Interviewer: How does a helical binder grip a patch where small, greasy side chains lie among exposed backbone groups and scattered charges? That is the problem posed by this cation transporter from Staphylococcus, whose sequence here may be a single domain.

The target: MKEETYQISGMHCAACATRIERVLNREAAIEEATVNLVMEKATVKYNPKQIDRAAIFEKISNIGFEAHEIEKDNHISKREHQELKNNEINFCCQRC

The starting design, a 90-residue minibinder: SDFLDDLKDEFKDEFKDYFKDYMKNPKAKELIDDELDAFMKQMDKSYDVLFDELKKDKDEKEAEKEIRKKFEEKFKKNMEATEKDIKAIL

Modelled complex:
Amino acid sequence: MKEETYQISGMHCAACATRIERVLNREAAIEEATVNLVMEKATVKYNPKQIDRAAIFEKISNIGFEAHEIEKDNHISKREHQELKNNEINFCCQRC
Amino acid sequence: SDFLDDLKDEFKDEFKDYFKDYMKNPKAKELIDDELDAFMKQMDKSYDVLFDELKKDKDEKEAEKEIRKKFEEKFKKNMEATEKDIKAIL
């Protein structure tokens, strides 16, 4: 099992966080997914033999949000300046 | 925490007051109650992480001030999204 944490953009309400958790947790290859609205992060424990990171990101993108790898240096809050523009079409929270 | 509980109560009161006229509609009431419950759970989920991180650089009072600011920002966006959803079902 592999455990990773991703930055999530486009998540503006608590229902968004719940929806992402539900979509990820129903996957057989994902053992546990936890989403934090305030920190804008998702932690995913998965079987890398059955699913990879790209597939996880695609599932998140399919429901209207965007996931990014988290860098371990001191610029945790700066990632949005470069890669988020393509994902602005999903800026509104939608209920499931 | 007394701080977290007090802040949660403050947000609950503000949320219910803001949406009070919608509460007569059963569908809107369910949506309002569900979203408020989900937001309270997110505050519970996030509080310890934020507090521990902020205390590295700040005393307790300053950490609480930053936590309040962060939760207020998210709460306001949450109310805006909730109102949009209510209007879509009415």

Designer: It has to cover the greasy surface while giving the polar groups partners. At the start, the binder's second and third helices face two target loops, one around Cys13 and the other around Val38. All the structures and binding effects here are predicted, not measured.

Interviewer: Each mutant is compared with the current lead, initially the starting design. What about binder Gln42 to Pro with Leu50 to His?

Designer: Predicted binding is greatly reduced, and no reliable complex emerges. Gln42 had hydrogen-bonded to the backbone of target Leu37, while Leu50 lay against target Met39. Proline tends to break helices and histidine is more polar than leucine, so either could be responsible.

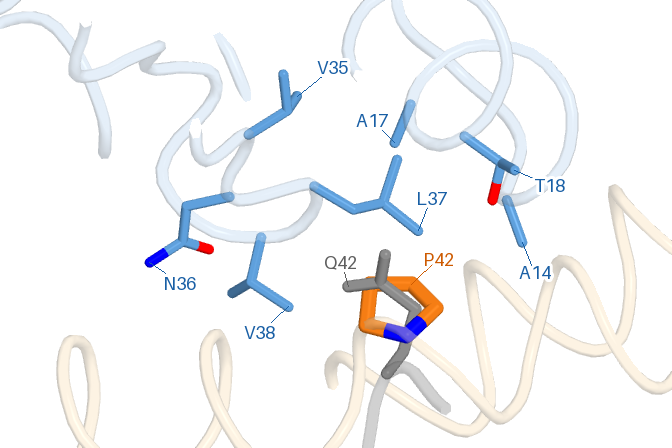
Gln42 to Pro near target Ala14, Val35 and Leu37, with the old side chain gray, the new one orange and target residues blue. The close-ups each come from a single predicted structure, whose polar contacts are dashed; the description keeps to bonds found in a majority of the models.

Interviewer: And Ala81 to Ser, in the third helix?

Designer: Predicted binding is essentially unchanged. Alanine grazes target Cys13, and serine also brushes His12 and Cys93, but its hydroxyl gains no hydrogen bond to them. The edit is dropped.

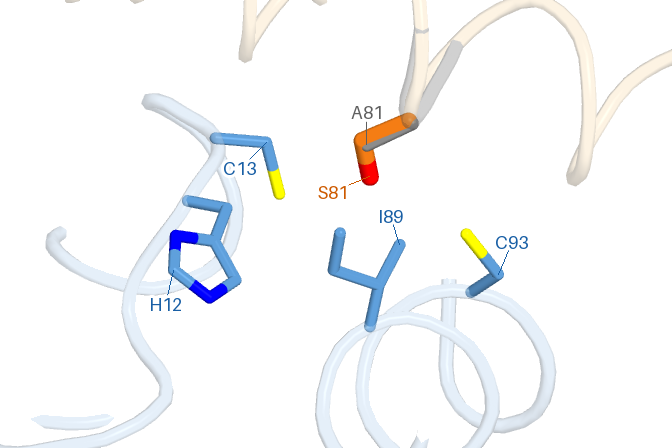
Ala81 to Ser near target His12, Cys13 and Cys93, with the old binder laid onto the new pose.

Interviewer: How about Ala38 to Leu with Val49 to Glu?

Designer: This mutant is a better predicted binder and becomes the current lead. Leu38 extends alanine's contact with target Ala14 to Ala15. Glu49 still rests against target Met39 and adds a salt bridge to Lys41. Both edits plausibly help, though they arrive together.

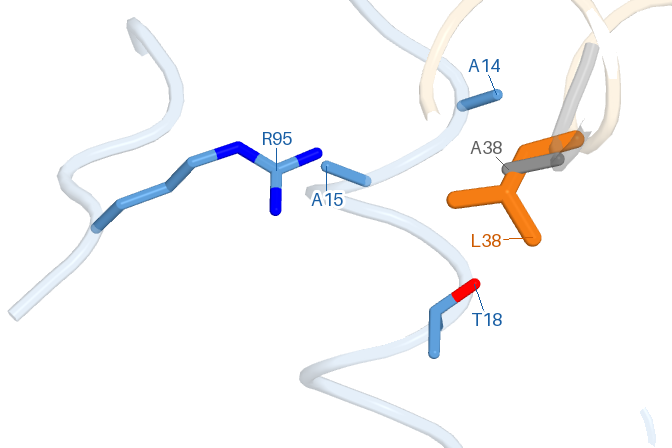
Ala38 to Leu beside target Ala14, Ala15 and Thr18.

Interviewer: What happens with Leu54 to Tyr and Asn78 to Glu?

Designer: The pair outperforms in silico, and both edits are kept. Position 54 has no lasting target contact either way. Glu78 retains asparagine's contact with target Cys13 and hydrogen bond to the Ala14 backbone, but loses a backbone bond with His12. Binder Gln42 and Leu50 gain contact with target Ala14 and Val38 respectively, while binder Glu35 loses its bond to Ala14. This mixed exchange doesn't clearly explain the gain.

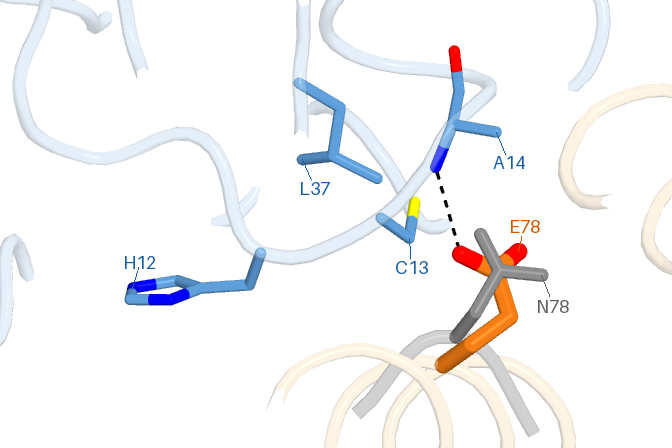
Asn78 to Glu beside target His12, Cys13 and Ala14.

Interviewer: Suppose Glu49 goes back to Val, along with Lys74 to Ala?

Designer: That is predicted to destabilize the complex. The salt bridges to target Lys41 and Glu40 both vanish, Ala74 hardly reaches the Val38 that lysine covered, and binder Leu38 slips off target Ala14. The charge pairs probably matter, but their shares can't be separated.

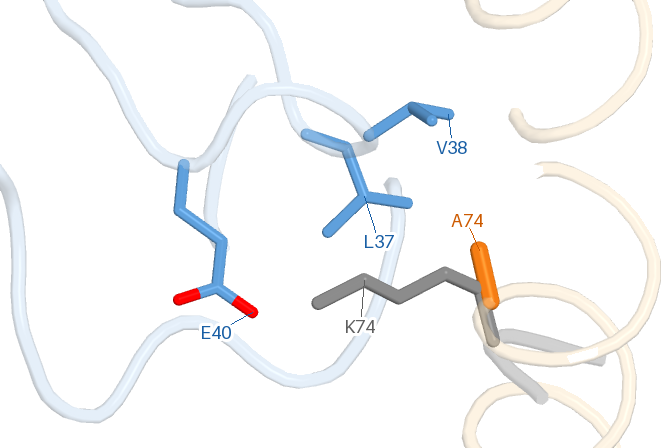
Lys74 to Ala near target Leu37, Val38 and Glu40.

Interviewer: And Glu35 to Asp with Lys74 to Glu?

Designer: The mutant is inferior by the score. Either acid at 35 only skims target Ala15 here. Glu74 gives up the salt bridge and most of the Val38 contact, and puts negative charge near target Glu40, which seems the likelier cause.

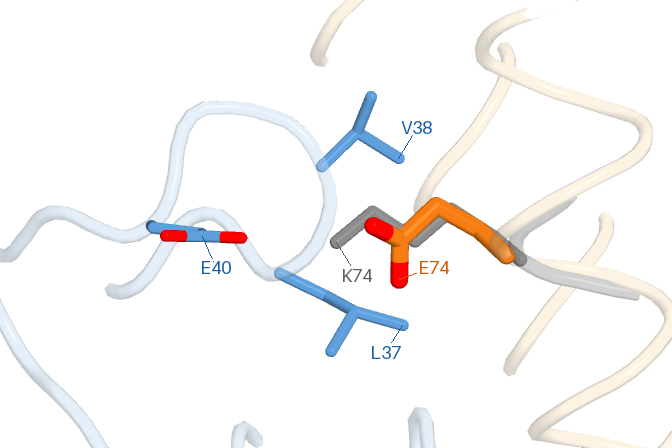
Lys74 to Glu near target Leu37, Val38 and Glu40.

Interviewer: What of Glu30 to Trp with Lys77 to Val?

Designer: In silico it is level with the current lead, which stays. Trp30 gains a glancing contact with target Arg95, and Val77 sits more firmly on target His12 than lysine does. Binder Leu50 and Ala81, however, lose contact with target Val38 and Cys13, perhaps cancelling any benefit.

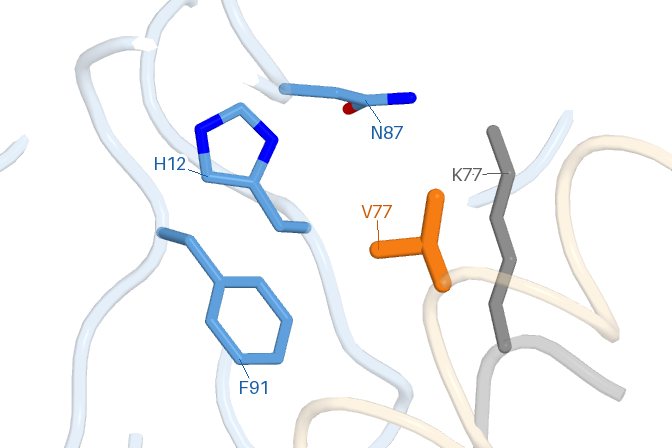
Lys77 to Val near target His12, Asn87 and Phe91.

Interviewer: Lys45 to Leu, by itself?

Designer: Predicted binding is improved, and this becomes the current lead. Lysine touches target Thr34, forms a salt bridge with Glu21 and hydrogen-bonds to the Val35 backbone. Leucine surrenders both polar links but lies across Thr34 and Asn36, while binder Glu78 gains contact with target Ala14. Covering this strand seems worth more than those links, perhaps because water competes for them.

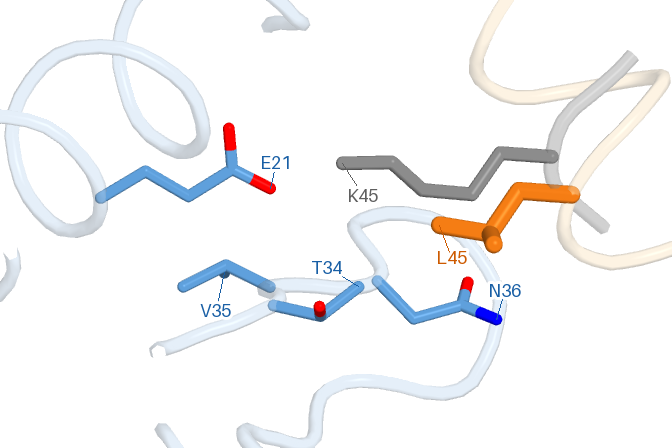
Lys45 to Leu near target Glu21, Thr34, Val35 and Asn36.

Interviewer: What does the neighbouring Ser46 to Ile do?

Designer: It is far inferior by the score, with no dependable binding arrangement. Serine fits against target Val38. Isoleucine might seem a natural partner for valine, but there is probably no room for its branched bulk.

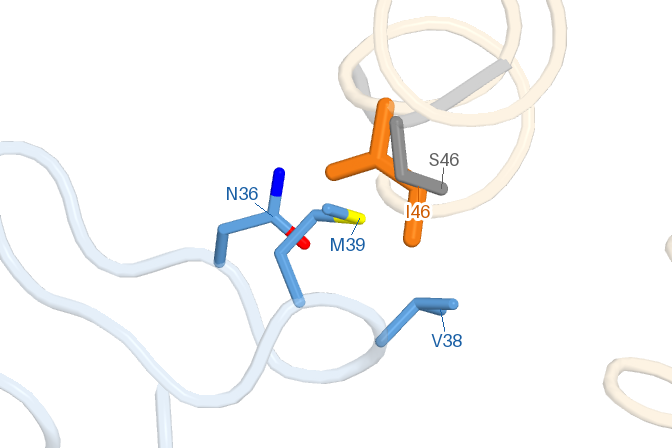
Ser46 to Ile near target Asn36, Val38 and Met39, with the mutant laid onto the earlier design's pose.

Interviewer: How do Leu45 to Ala and Ile89 to Ala fare?

Designer: They make a much poorer predicted binder. Ala45 loses target Thr34 and scarcely reaches Asn36. Binder Gln42 loses a bond to the target's Val35 backbone, and Glu78 leaves Ala14, although binder Glu53 and Tyr54 now meet target Ile76. Uncovering the strand may be costly, but position 89, with no steady target contact, could matter through the binder's fold.

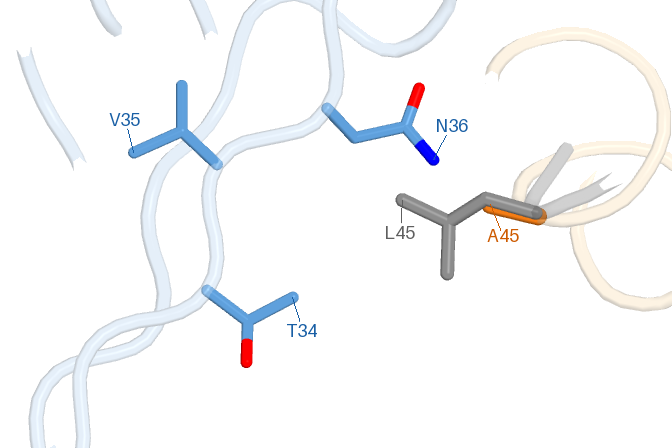
Leu45 to Ala beside target Thr34, Val35 and Asn36.

Interviewer: And Glu14 to Arg, in the binder's first helix, with Glu78 to Ser?

Designer: Together they are predicted to stabilize the complex, and both carry forward. Position 14 stays off the interface. Ser78 gives up glutamate's contacts with target Ala14, keeps Cys13 and restores the backbone-to-backbone bond with His12. Binder Glu35 now nestles against Cys13 and Ala14 and bonds to the latter's backbone, though binder Gln42 leaves Ala14. Serine may make room for Glu35, but the charge change at 14 could contribute too.

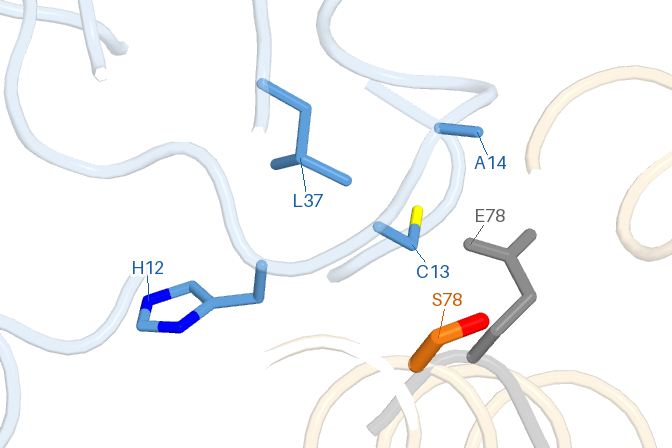
Glu78 to Ser beside target His12, Cys13 and Ala14.

Interviewer: What about Leu45 to Gln with Leu50 to Phe?

Designer: This mutant underperforms badly in silico. Gln45 trades leucine's cover of target Thr34 and Asn36 for hydrogen bonds to Glu21 and the Val35 backbone, much like the earlier lysine. Phe50 keeps target Met39. Binder Gln42 and Lys74 shift partners, and Glu35 loses its snug fit on target Cys13 and Ala14. That is consistent with a nonpolar preference at 45, though phenylalanine's bulk may also disturb the fit.

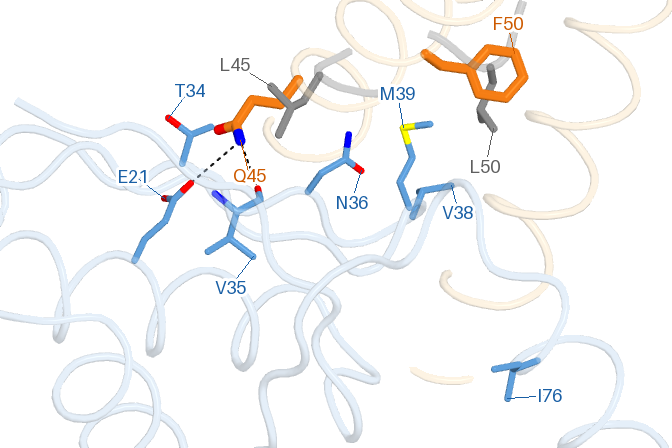
Leu45 to Gln and Leu50 to Phe near target Glu21, Thr34, Val35, Asn36 and Met39.

Interviewer: And Gln42 to Ile with Phe71 to Leu?

Designer: Predicted binding is sharply reduced. Ile42 touches target Ala14, Leu37 and Val38, but cannot replace glutamine's hydrogen bonds to the Val35 and Leu37 backbone. Binder Leu45 also comes off the strand. Leu71 keeps phenylalanine's contact with target Val38, so I suspect the lost bonds more.

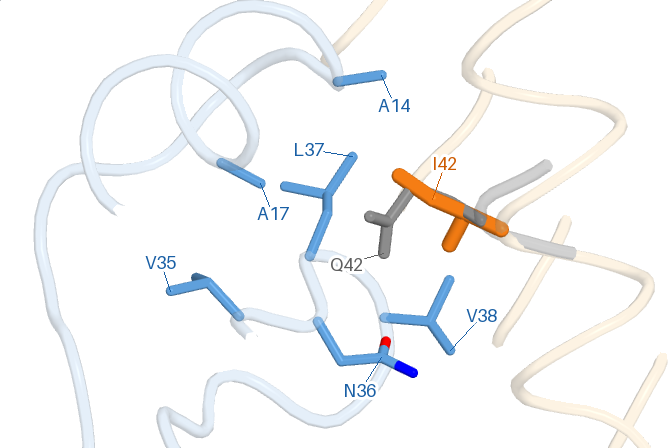
Gln42 to Ile among target Ala14, Val35, Leu37 and Val38.

Interviewer: What comes of Leu38 to Trp with Glu73 to Val?

Designer: It is a far poorer predicted binder, and its placement is uncertain. Leu38 had fitted against target Ala14 and Ala15, while Glu73 had no regular target partner. Tryptophan may be too large, though valine could also weaken the third helix.

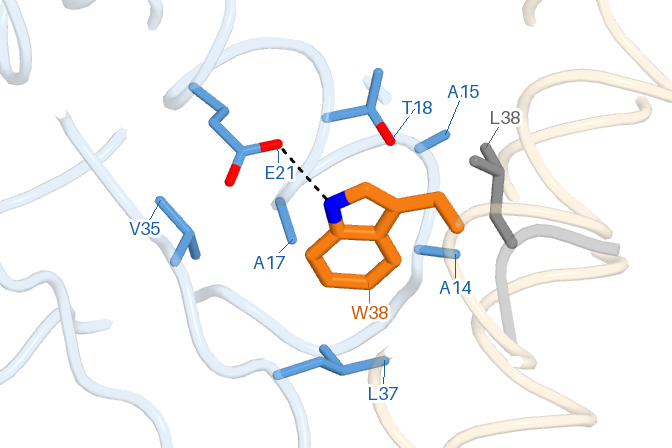
Leu38 to Trp near target Ala14, Ala15, Ala17 and Thr18.

Interviewer: Leu31 to Thr with Asp85 to Gly?

Designer: By the score there is little difference, and neither edit is kept. Position 31 loses a faint contact with target Arg95, and position 85 exchanges Gln94 for a light touch on Cys93. These contacts with the target's tail appear dispensable.

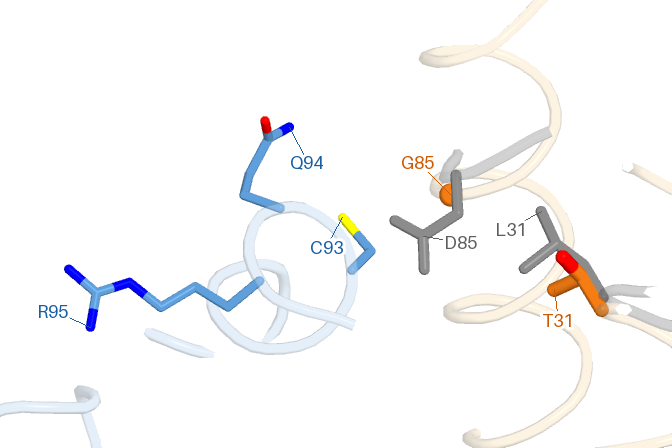
Asp85 to Gly and Leu31 to Thr near target Cys93, Gln94 and Arg95.

Interviewer: How does Ser78 to Thr compare?

Designer: It is predicted to destabilize the complex severely. Threonine loses the backbone bond with target His12 and only skims Cys13 and Ala14. Binder Glu35 loses its hold on those two residues, and new contacts from binder Leu50, Lys74 and Lys77 don't compensate. Since the longer asparagine and glutamate can be accommodated, the trouble is probably branching close to the backbone.

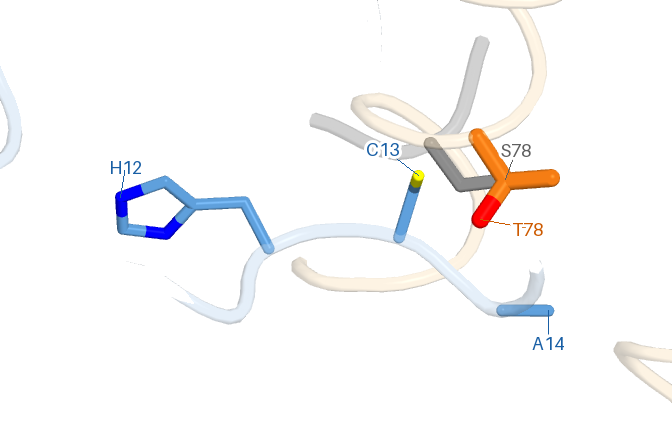
Ser78 to Thr beside target His12, Cys13 and Ala14.

Interviewer: What about Gln42 to Leu with Phe71 to Met?

Designer: The mutant is much inferior by the score and finds no trustworthy docked position. Leucine lacks the amide that bonded to the backbone of target Val35 and Leu37, and methionine removes the ring that met Val38. Every replacement of Gln42 comes with another edit, so its importance remains an inference.

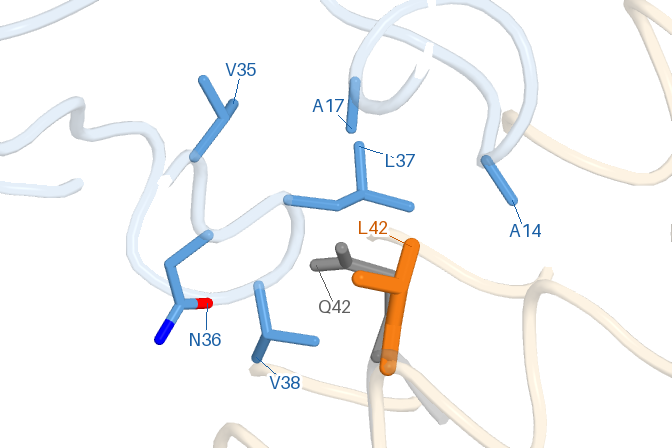
Gln42 to Leu near target Val35, Asn36, Leu37 and Val38.

Interviewer: And Glu35 to Tyr with Ala81 to Thr?

Designer: The pair underperforms by a wide margin in silico. Tyr35 lies against target Ala15 but loses glutamate's fit on Cys13 and Ala14 and its bonds to the Ala14 and Ala15 backbone. Thr81 presses against target Cys13 and Cys93, while binder Ser78 loses His12 and Cys13. Either larger side chain could be displacing this loop.

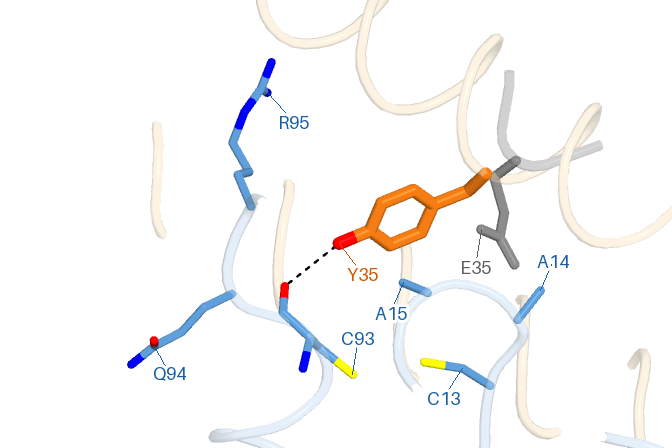
Glu35 to Tyr near target Cys13, Ala14, Ala15 and Arg95.

Interviewer: Which design comes out best overall?

Designer: The one carrying Glu14 to Arg, Ala38 to Leu, Lys45 to Leu, Val49 to Glu, Leu54 to Tyr and Asn78 to Ser, by way of Glu. It is a far better predicted binder than the start, with a confidently modelled interface.

Its sequence: SDFLDDLKDEFKDRFKDYFKDYMKNPKAKELIDDELDLFMKQMDLSYDELFDEYKKDKDEKEAEKEIRKKFEEKFKKSMEATEKDIKAIL

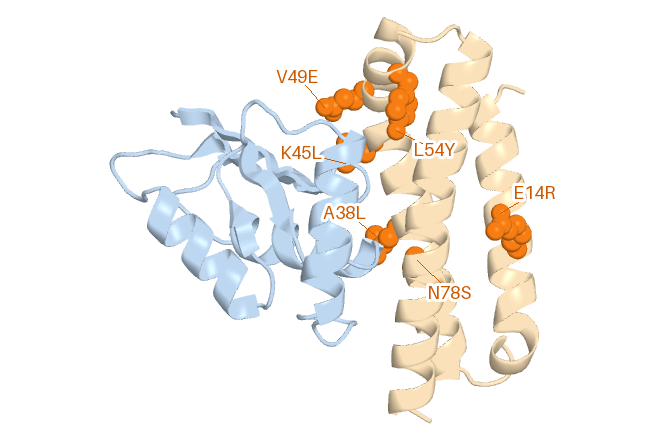
The whole final complex, with the target pale blue, the binder pale orange and side chains that differ from the start as orange spheres.

Interviewer: So what does this target want from a binder?

Designer: The predictions favor hydrogen-bonding partners for its exposed backbone, surrounded by closely fitted nonpolar surface. Binder Glu35 meets the backbone of target Ala14 and Ala15, and Gln42 that of Val35 and Leu37. A small, unbranched Ser78 suits the target's His12 and Cys13.

Around these, the favored binder has Leu38 over the two alanines, Phe39 against target Ala14 and Leu37, and Leu45 across Thr34 and Asn36. Binder Ser46, Lys70, Phe71 and Lys74 surround target Val38, while Leu50 covers Met39. Charges should be complementary, with binder Glu49 facing target Lys41 and binder Lys74 facing target Glu40.

The clearest predicted penalties come from branched replacements for the binder's serines, isoleucine at 46 and threonine at 78. Paired edits also argue, less directly, against losing the amide at 42, a tiny or polar residue at 45, large aromatics at 35 or 38, and removing or reversing the charge at 74.